Client: An arginine juts from a helix of my target, close to two histidines and a patch of alanines and leucines. What suits a site like that? The protein is bacterial ATP-dependent dethiobiotin synthetase, BioD, and I have a 71-residue minibinder.

The target: MSLPTQIRVITGTDTDVGKTHATAHIAARYLAAGHTVHVDKPVQTGVADGAETDVQTVRRLLGAPAALTCTEGVRLEPAMAPVDAARLTDSRLPDLSWQLARLERVVSGDVLLIEGAGGVSVEMCPGTDMADLARELSVPLDVVARPGLGTQNHTLLTLEYAVRRQVRLGALIVCRVPAEPDPVVQANLTHLRALADRFDMTWGPHIAERTPSPS

The starting binder: NSDEDLAEFAQLFFSLIDEHPNNPAIVEAIVDTFMDIVDRYFFYGDGDDDGDFDSESLIDLFLDALSPVIQ

Consultant: Every structure and effect here comes from comparing computed models of the complex, and none is measured. Each round is judged against the parent, meaning the best design so far.

Client: Does swapping binder Val38 to Ala gain or lose affinity?

Consultant: It loses predicted affinity. Val38, on the binder's second helix, rests against target Leu61, which alanine hardly reaches. The shorter side chain probably leaves that hydrophobic spot poorly covered. Valine stays.

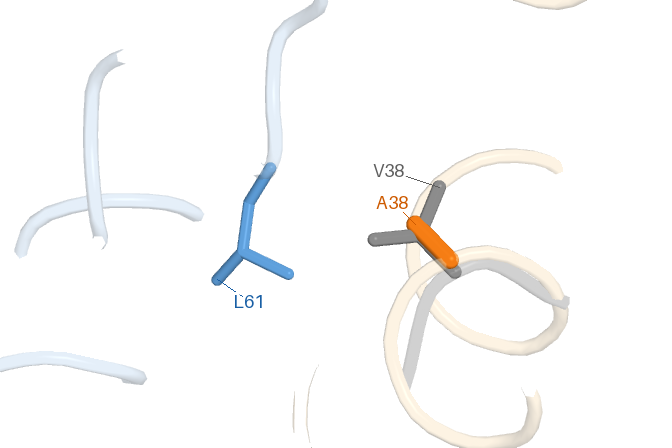
Binder Val38 to Ala beside target Leu61, with the old side chain gray, the new one orange and target residues blue. Throughout, dashed lines are the polar contacts of just the one model drawn; the discussion ignores those that don't recur across predictions.

Client: Is Phe34 to Tyr likely to hurt the interaction?

Consultant: No, it is predicted to help. Binder Phe34 only grazes target Leu61 and Leu62. Tyrosine keeps the ring and adds a hydroxyl that hydrogen-bonds to the backbone of that Leu61, the likely source of the gain. Tyr34 joins the parent.

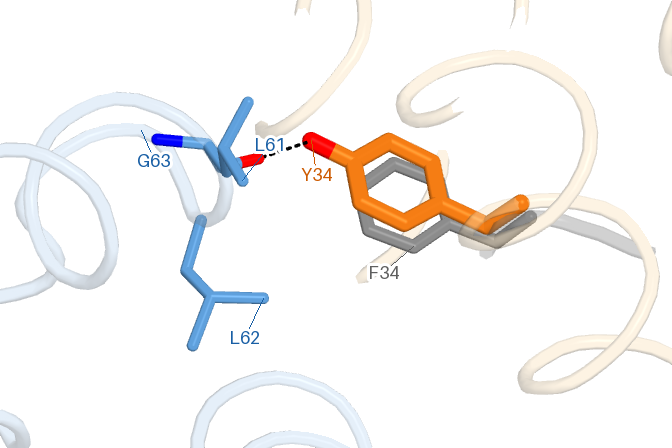
Binder Phe34 to Tyr, with target Leu61, Leu62 and Gly63.

Client: Would Glu28 to Leu make the binder stickier?

Consultant: No, less sticky in the model. Glu28, on the second helix, forms a salt bridge with that jutting arginine, target Arg29. Leucine still touches it but cannot pair with its charge, which seems to matter. The parent keeps glutamate.

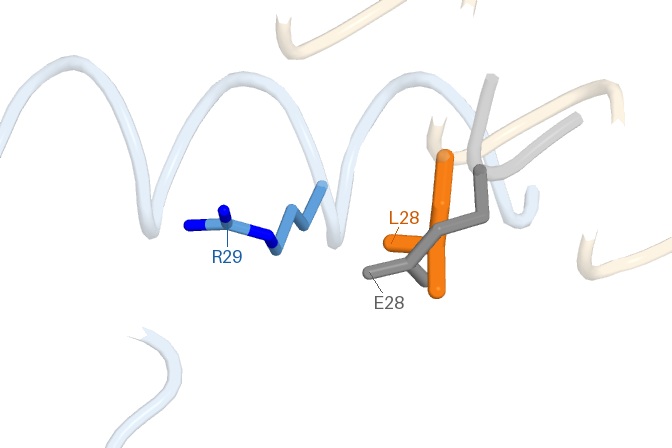
Binder Glu28 to Leu beside target Arg29.

Client: Does Ala65 to Leu raise or lower affinity?

Consultant: Neither, by prediction. Ala65, on the binder's third helix, has no steady partner, while leucine reaches target Thr211. A salt bridge to target Arg210 also passes from binder Asp36 to Asp32. With no net benefit, the swap is dropped.

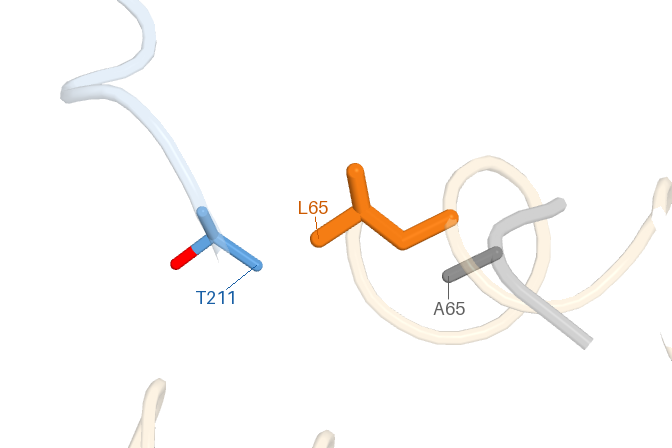
Binder Ala65 to Leu beside target Thr211.

Client: Does Phe14 to Trp harm the interaction?

Consultant: No, modelled binding improves. Phe14, on the first helix, lies against target Leu31 and Pro65. Tryptophan keeps both, reaches target Ala32 and hydrogen-bonds to the backbone of target Leu62. A broader ring with an NH donor apparently suits this patch. Trp14 is carried forward.

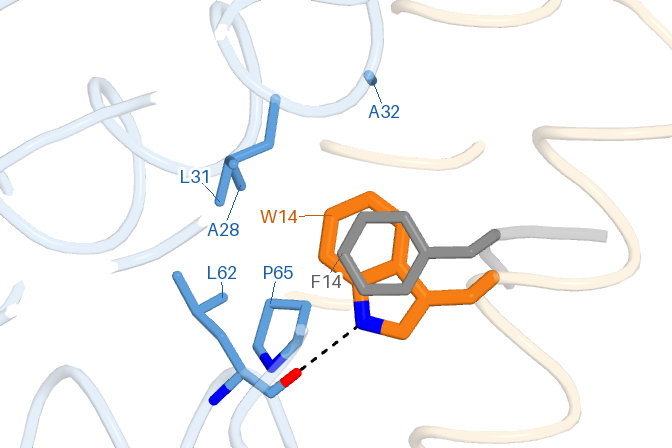
Binder Phe14 to Trp among target Leu31, Ala32, Leu62 and Pro65.

Client: Is the binder stickier with Leu6 to Ile, Met35 to Trp and Arg40 to Asn together?

Consultant: No, it is predicted to be far less sticky. Binder Ile6 keeps target Leu61 but loses Arg60. Binder Trp35 leaves target His21 and spreads onto Ala28, Leu61 and Leu62. Binder Asn40 touches target Arg210, giving up the arginine's hydrogen bonds to Thr211. Tryptophan may be too bulky, but this round cannot assign blame. The parent stands.

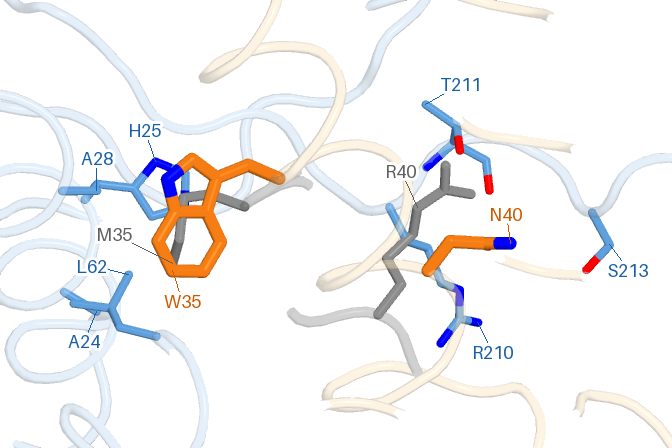
Binder Met35 to Trp and Arg40 to Asn, with target Ala24, His25, Ala28, Leu62, Arg210 and Thr211.

Client: Do Arg40 to Glu, Phe43 to Tyr and Tyr44 to Asp gain or lose affinity?

Consultant: Computed affinity is about the same. Binder residue 40 trades target Thr211 for Arg210. Binder residue 43 leaves target Thr20, His21, Thr57 and Leu61 for Arg176, which binder residue 44 releases. This end of the second helix looks tolerant, though the effects could cancel. None is kept.

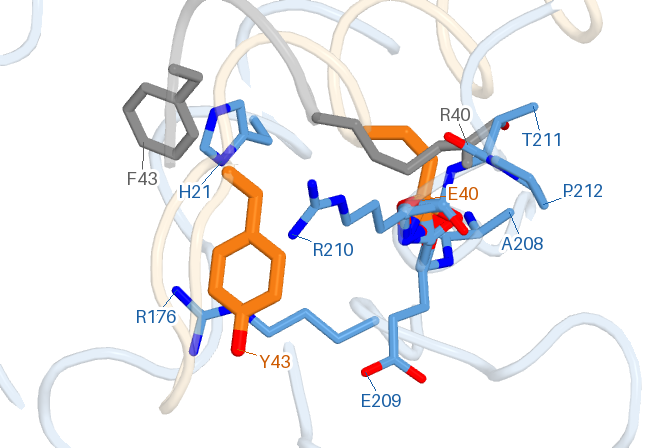
Binder Arg40 to Glu and Phe43 to Tyr, with target His21, Arg176, Arg210 and Thr211.

Client: Are Trp14 to Phe, Asp32 to Ala and Ile37 to Arg likely to hurt?

Consultant: Yes, badly, according to the prediction. In the parent, Trp14 holds its hydrophobic patch, Asp32 bonds with target His25, Arg29 and Arg210, and binder Ile37 touches target Thr211. The variant cannot be placed reliably on the target, so there are no new contacts to interpret. All three swaps are discarded.

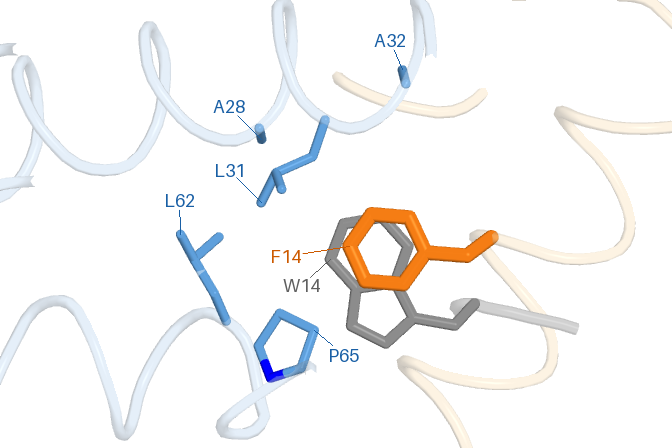
Binder Trp14 to Phe, with target Leu31, Ala32, Leu62 and Pro65.

Client: Would Asp36 to Ala make it stickier?

Consultant: No, expected binding is unchanged. Binder Asp36 touches target Glu209 and hydrogen-bonds to Arg210 and Thr211, whereas alanine only meets target Ala208. Those bonds near the target's C-terminus seem to add little. Asp36 remains.

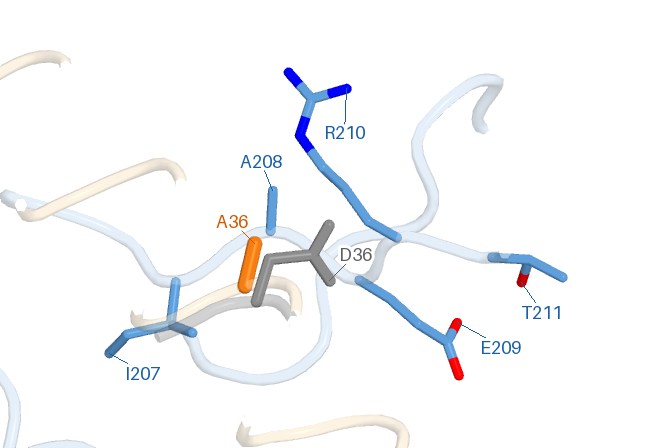
Binder Asp36 to Ala alongside target Ile207 through Thr211.

Client: Which way does Glu28 to Arg move affinity?

Consultant: Sharply down, in the model. The salt bridge to target Arg29 gives way to two neighboring positive charges. The binder shifts, and its Leu6 and Trp14 lose contact with target Arg60 and Ala32, respectively. Alongside the leucine result, this suggests that removing the acid costs something and repulsion costs more. Glu28 stays.

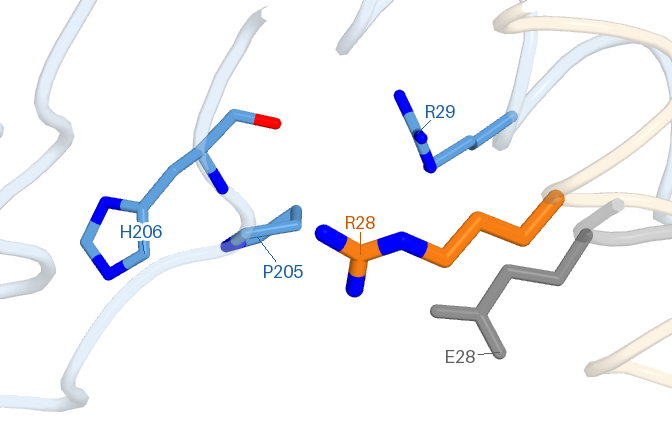
Binder Glu28 to Arg, with target Arg29, Pro205 and His206.

Client: Is Met35 to Phe likely to weaken the interaction?

Consultant: Yes, it is predicted to weaken it. Binder Met35 lies against target His21, Ala24 and His25. Phenylalanine exchanges His21 for Ala28 and Leu62, but binder Glu28 loses its salt bridge and binder Asp32 its hydrogen bond to target His25. A rigid ring may unsettle its neighbors, and methionine is retained.

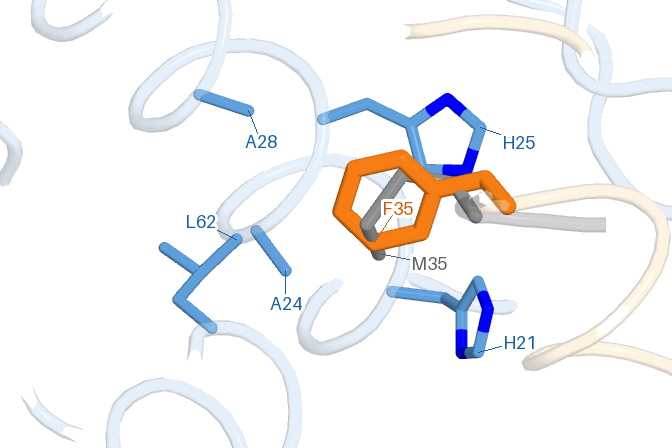
Binder Met35 to Phe among target His21, Ala24, His25, Ala28 and Leu62.

Client: Do Asp39 to Ile, Phe42 to Asp and the binder's own Leu61 to Arg make it stickier?

Consultant: Yes, stickier by prediction. Binder Ile39 still leans on target His21, but gives up the aspartate's hydrogen bond there and its salt bridge to target Arg176. Where binder Phe42 only brushes target Arg60 and Leu61, Asp42 forms a salt bridge with Arg60, hydrogen-bonds to His21 and sits against both His21 and Leu61. Binder residue 61 lets go of target Thr211. Asp42 is a plausible contributor, but the binder also shifts and no swap is tested alone. All three enter the parent.

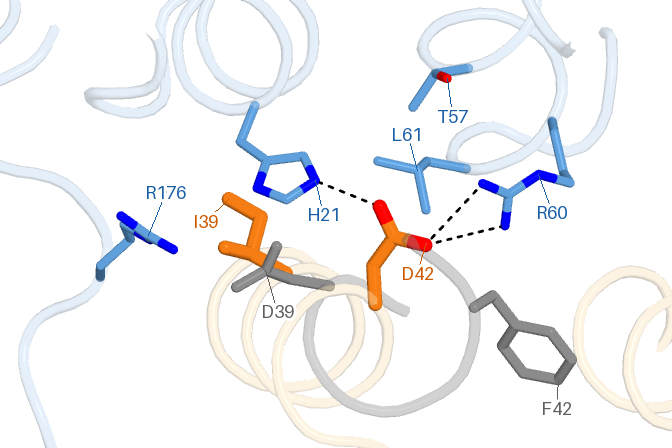
Binder Phe42 to Asp and Asp39 to Ile, with target His21, Arg60, Leu61 and Arg176.

Client: Does Met35 to Lys gain or lose affinity?

Consultant: It loses a great deal of predicted affinity. In this parent, Met35 nestles among target Ala24, His25, Ala28 and Leu62. Lysine keeps His25 but turns toward target His206 and Ile207, and the binder moves. Its charge is probably unwelcome on that largely nonpolar surface. Met35 stays.

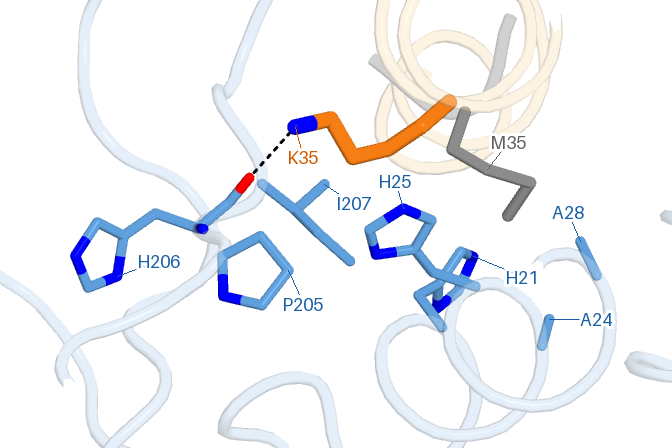
Binder Met35 to Lys, with target Ala24, His25, Ala28, His206 and Ile207.

Client: Would Val69 to Ala hurt?

Consultant: No, the modelled interaction stays about the same. Neither side chain at this third-helix position holds on to the target. Binder Thr33 and Asp36 pick up hydrogen bonds to target Arg210 without evident benefit. The parent is unchanged.

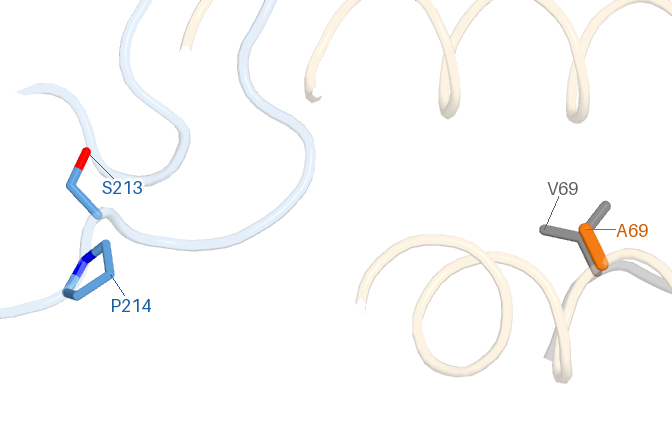
Binder Val69 to Ala, with target Ser213 and Pro214.

Client: Is Leu6 to Glu likely to make it stickier?

Consultant: No, the prediction is level. Leu6, on the first helix, rests on target Arg60 and Leu61. Glutamate loses Leu61 but forms a salt bridge with Arg60, perhaps an even trade. Leucine is kept.

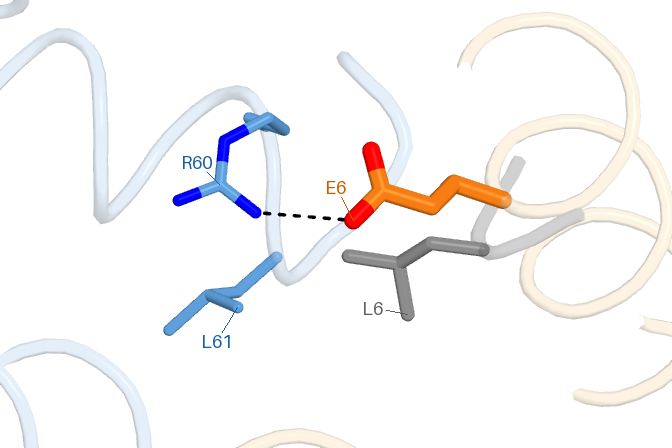
Binder Leu6 to Glu beside target Arg60 and Leu61.

Client: Do Ile17 to Tyr, Asp32 to Tyr and Val69 to Arg raise or lower affinity?

Consultant: They lower computed affinity steeply. Binder Tyr17 keeps the contact with target Ala32 and adds a backbone hydrogen bond, while binder residue 69 still has no partner. Binder Tyr32 loses the aspartate's bonds to target His25 and Arg29, instead lying against His25 and Pro205 and bonding to the His206 backbone. The binder shifts too. Both rounds that replace Asp32 fare very poorly, which makes it a suspect, though neither isolates it. The parent stands.

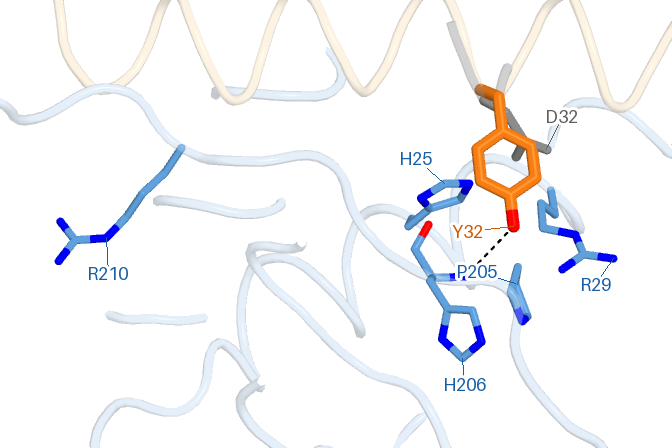
Binder Asp32 to Tyr, with target His25, Arg29, Pro205 and His206.

Client: Does Val31 to Leu harm the interaction?

Consultant: No, little change is expected. Either side chain sits on target Ala28 and Arg29. With leucine, binder Val27 and Met35 lose some contact while binder Asp36 gains some, so the extra bulk seems merely tolerated. Valine stays.

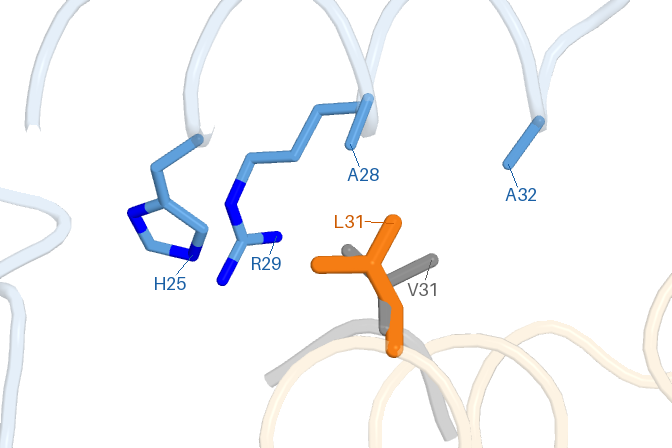
Binder Val31 to Leu among target His25, Ala28, Arg29 and Ala32.

Client: Would Phe43 to Asp make the binder stickier?

Consultant: No, predicted binding is much the same. Binder Phe43 lies against target Arg176, and aspartate forms a salt bridge with it instead. Either seems acceptable, and the swap is not adopted.

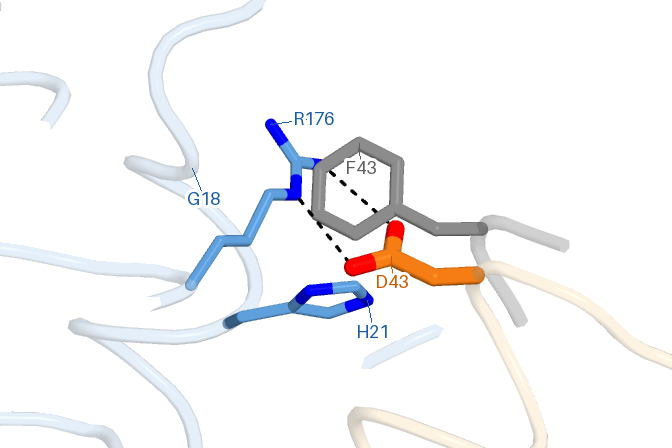
Binder Phe43 to Asp, with target Gly18, His21 and Arg176.

Client: Which design is best overall?

Consultant: The one carrying Phe14 to Trp, Phe34 to Tyr, Asp39 to Ile, Phe42 to Asp and Leu61 to Arg. It is predicted to bind far better than the start, with a confidently modelled interface.

Its sequence: NSDEDLAEFAQLFWSLIDEHPNNPAIVEAIVDTYMDIVIRYDFYGDGDDDGDFDSESLIDRFLDALSPVIQ

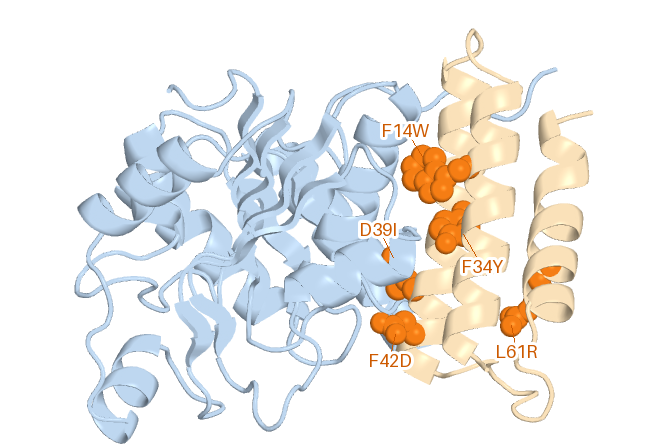
The final complex, with the target pale blue, the binder pale orange and side chains that differ from the start as orange spheres.

Client: So what does this target want from a binder?

Consultant: The predictions favor a hydrophobic center bordered by acids. At binder positions 14 and 34, they prefer aromatic rings that can also donate a hydrogen bond, tryptophan and tyrosine, reaching the backbone of target Leu62 and Leu61. At binder position 35, flexible, uncharged methionine suits target Ala24, His25, Ala28 and Leu62, and at binder position 38 valine beats alanine. Binder Leu6, Ile17, Val27 and Val31 supply further nonpolar contact.

For charge, they favor binder Glu28 opposite target Arg29. Less certainly, because the evidence comes from combined swaps, they favor binder Asp32 by target His25 and Arg29, and binder Ile39 with Asp42 by target His21 and Arg60.

They argue against leucine and especially arginine at binder position 28, and against lysine or a bulky ring at 35. The swaps at binder positions 36, 43 and 65, like alanine at 69, make little predicted difference, and extra contacts with the target's C-terminal stretch show no clear reward.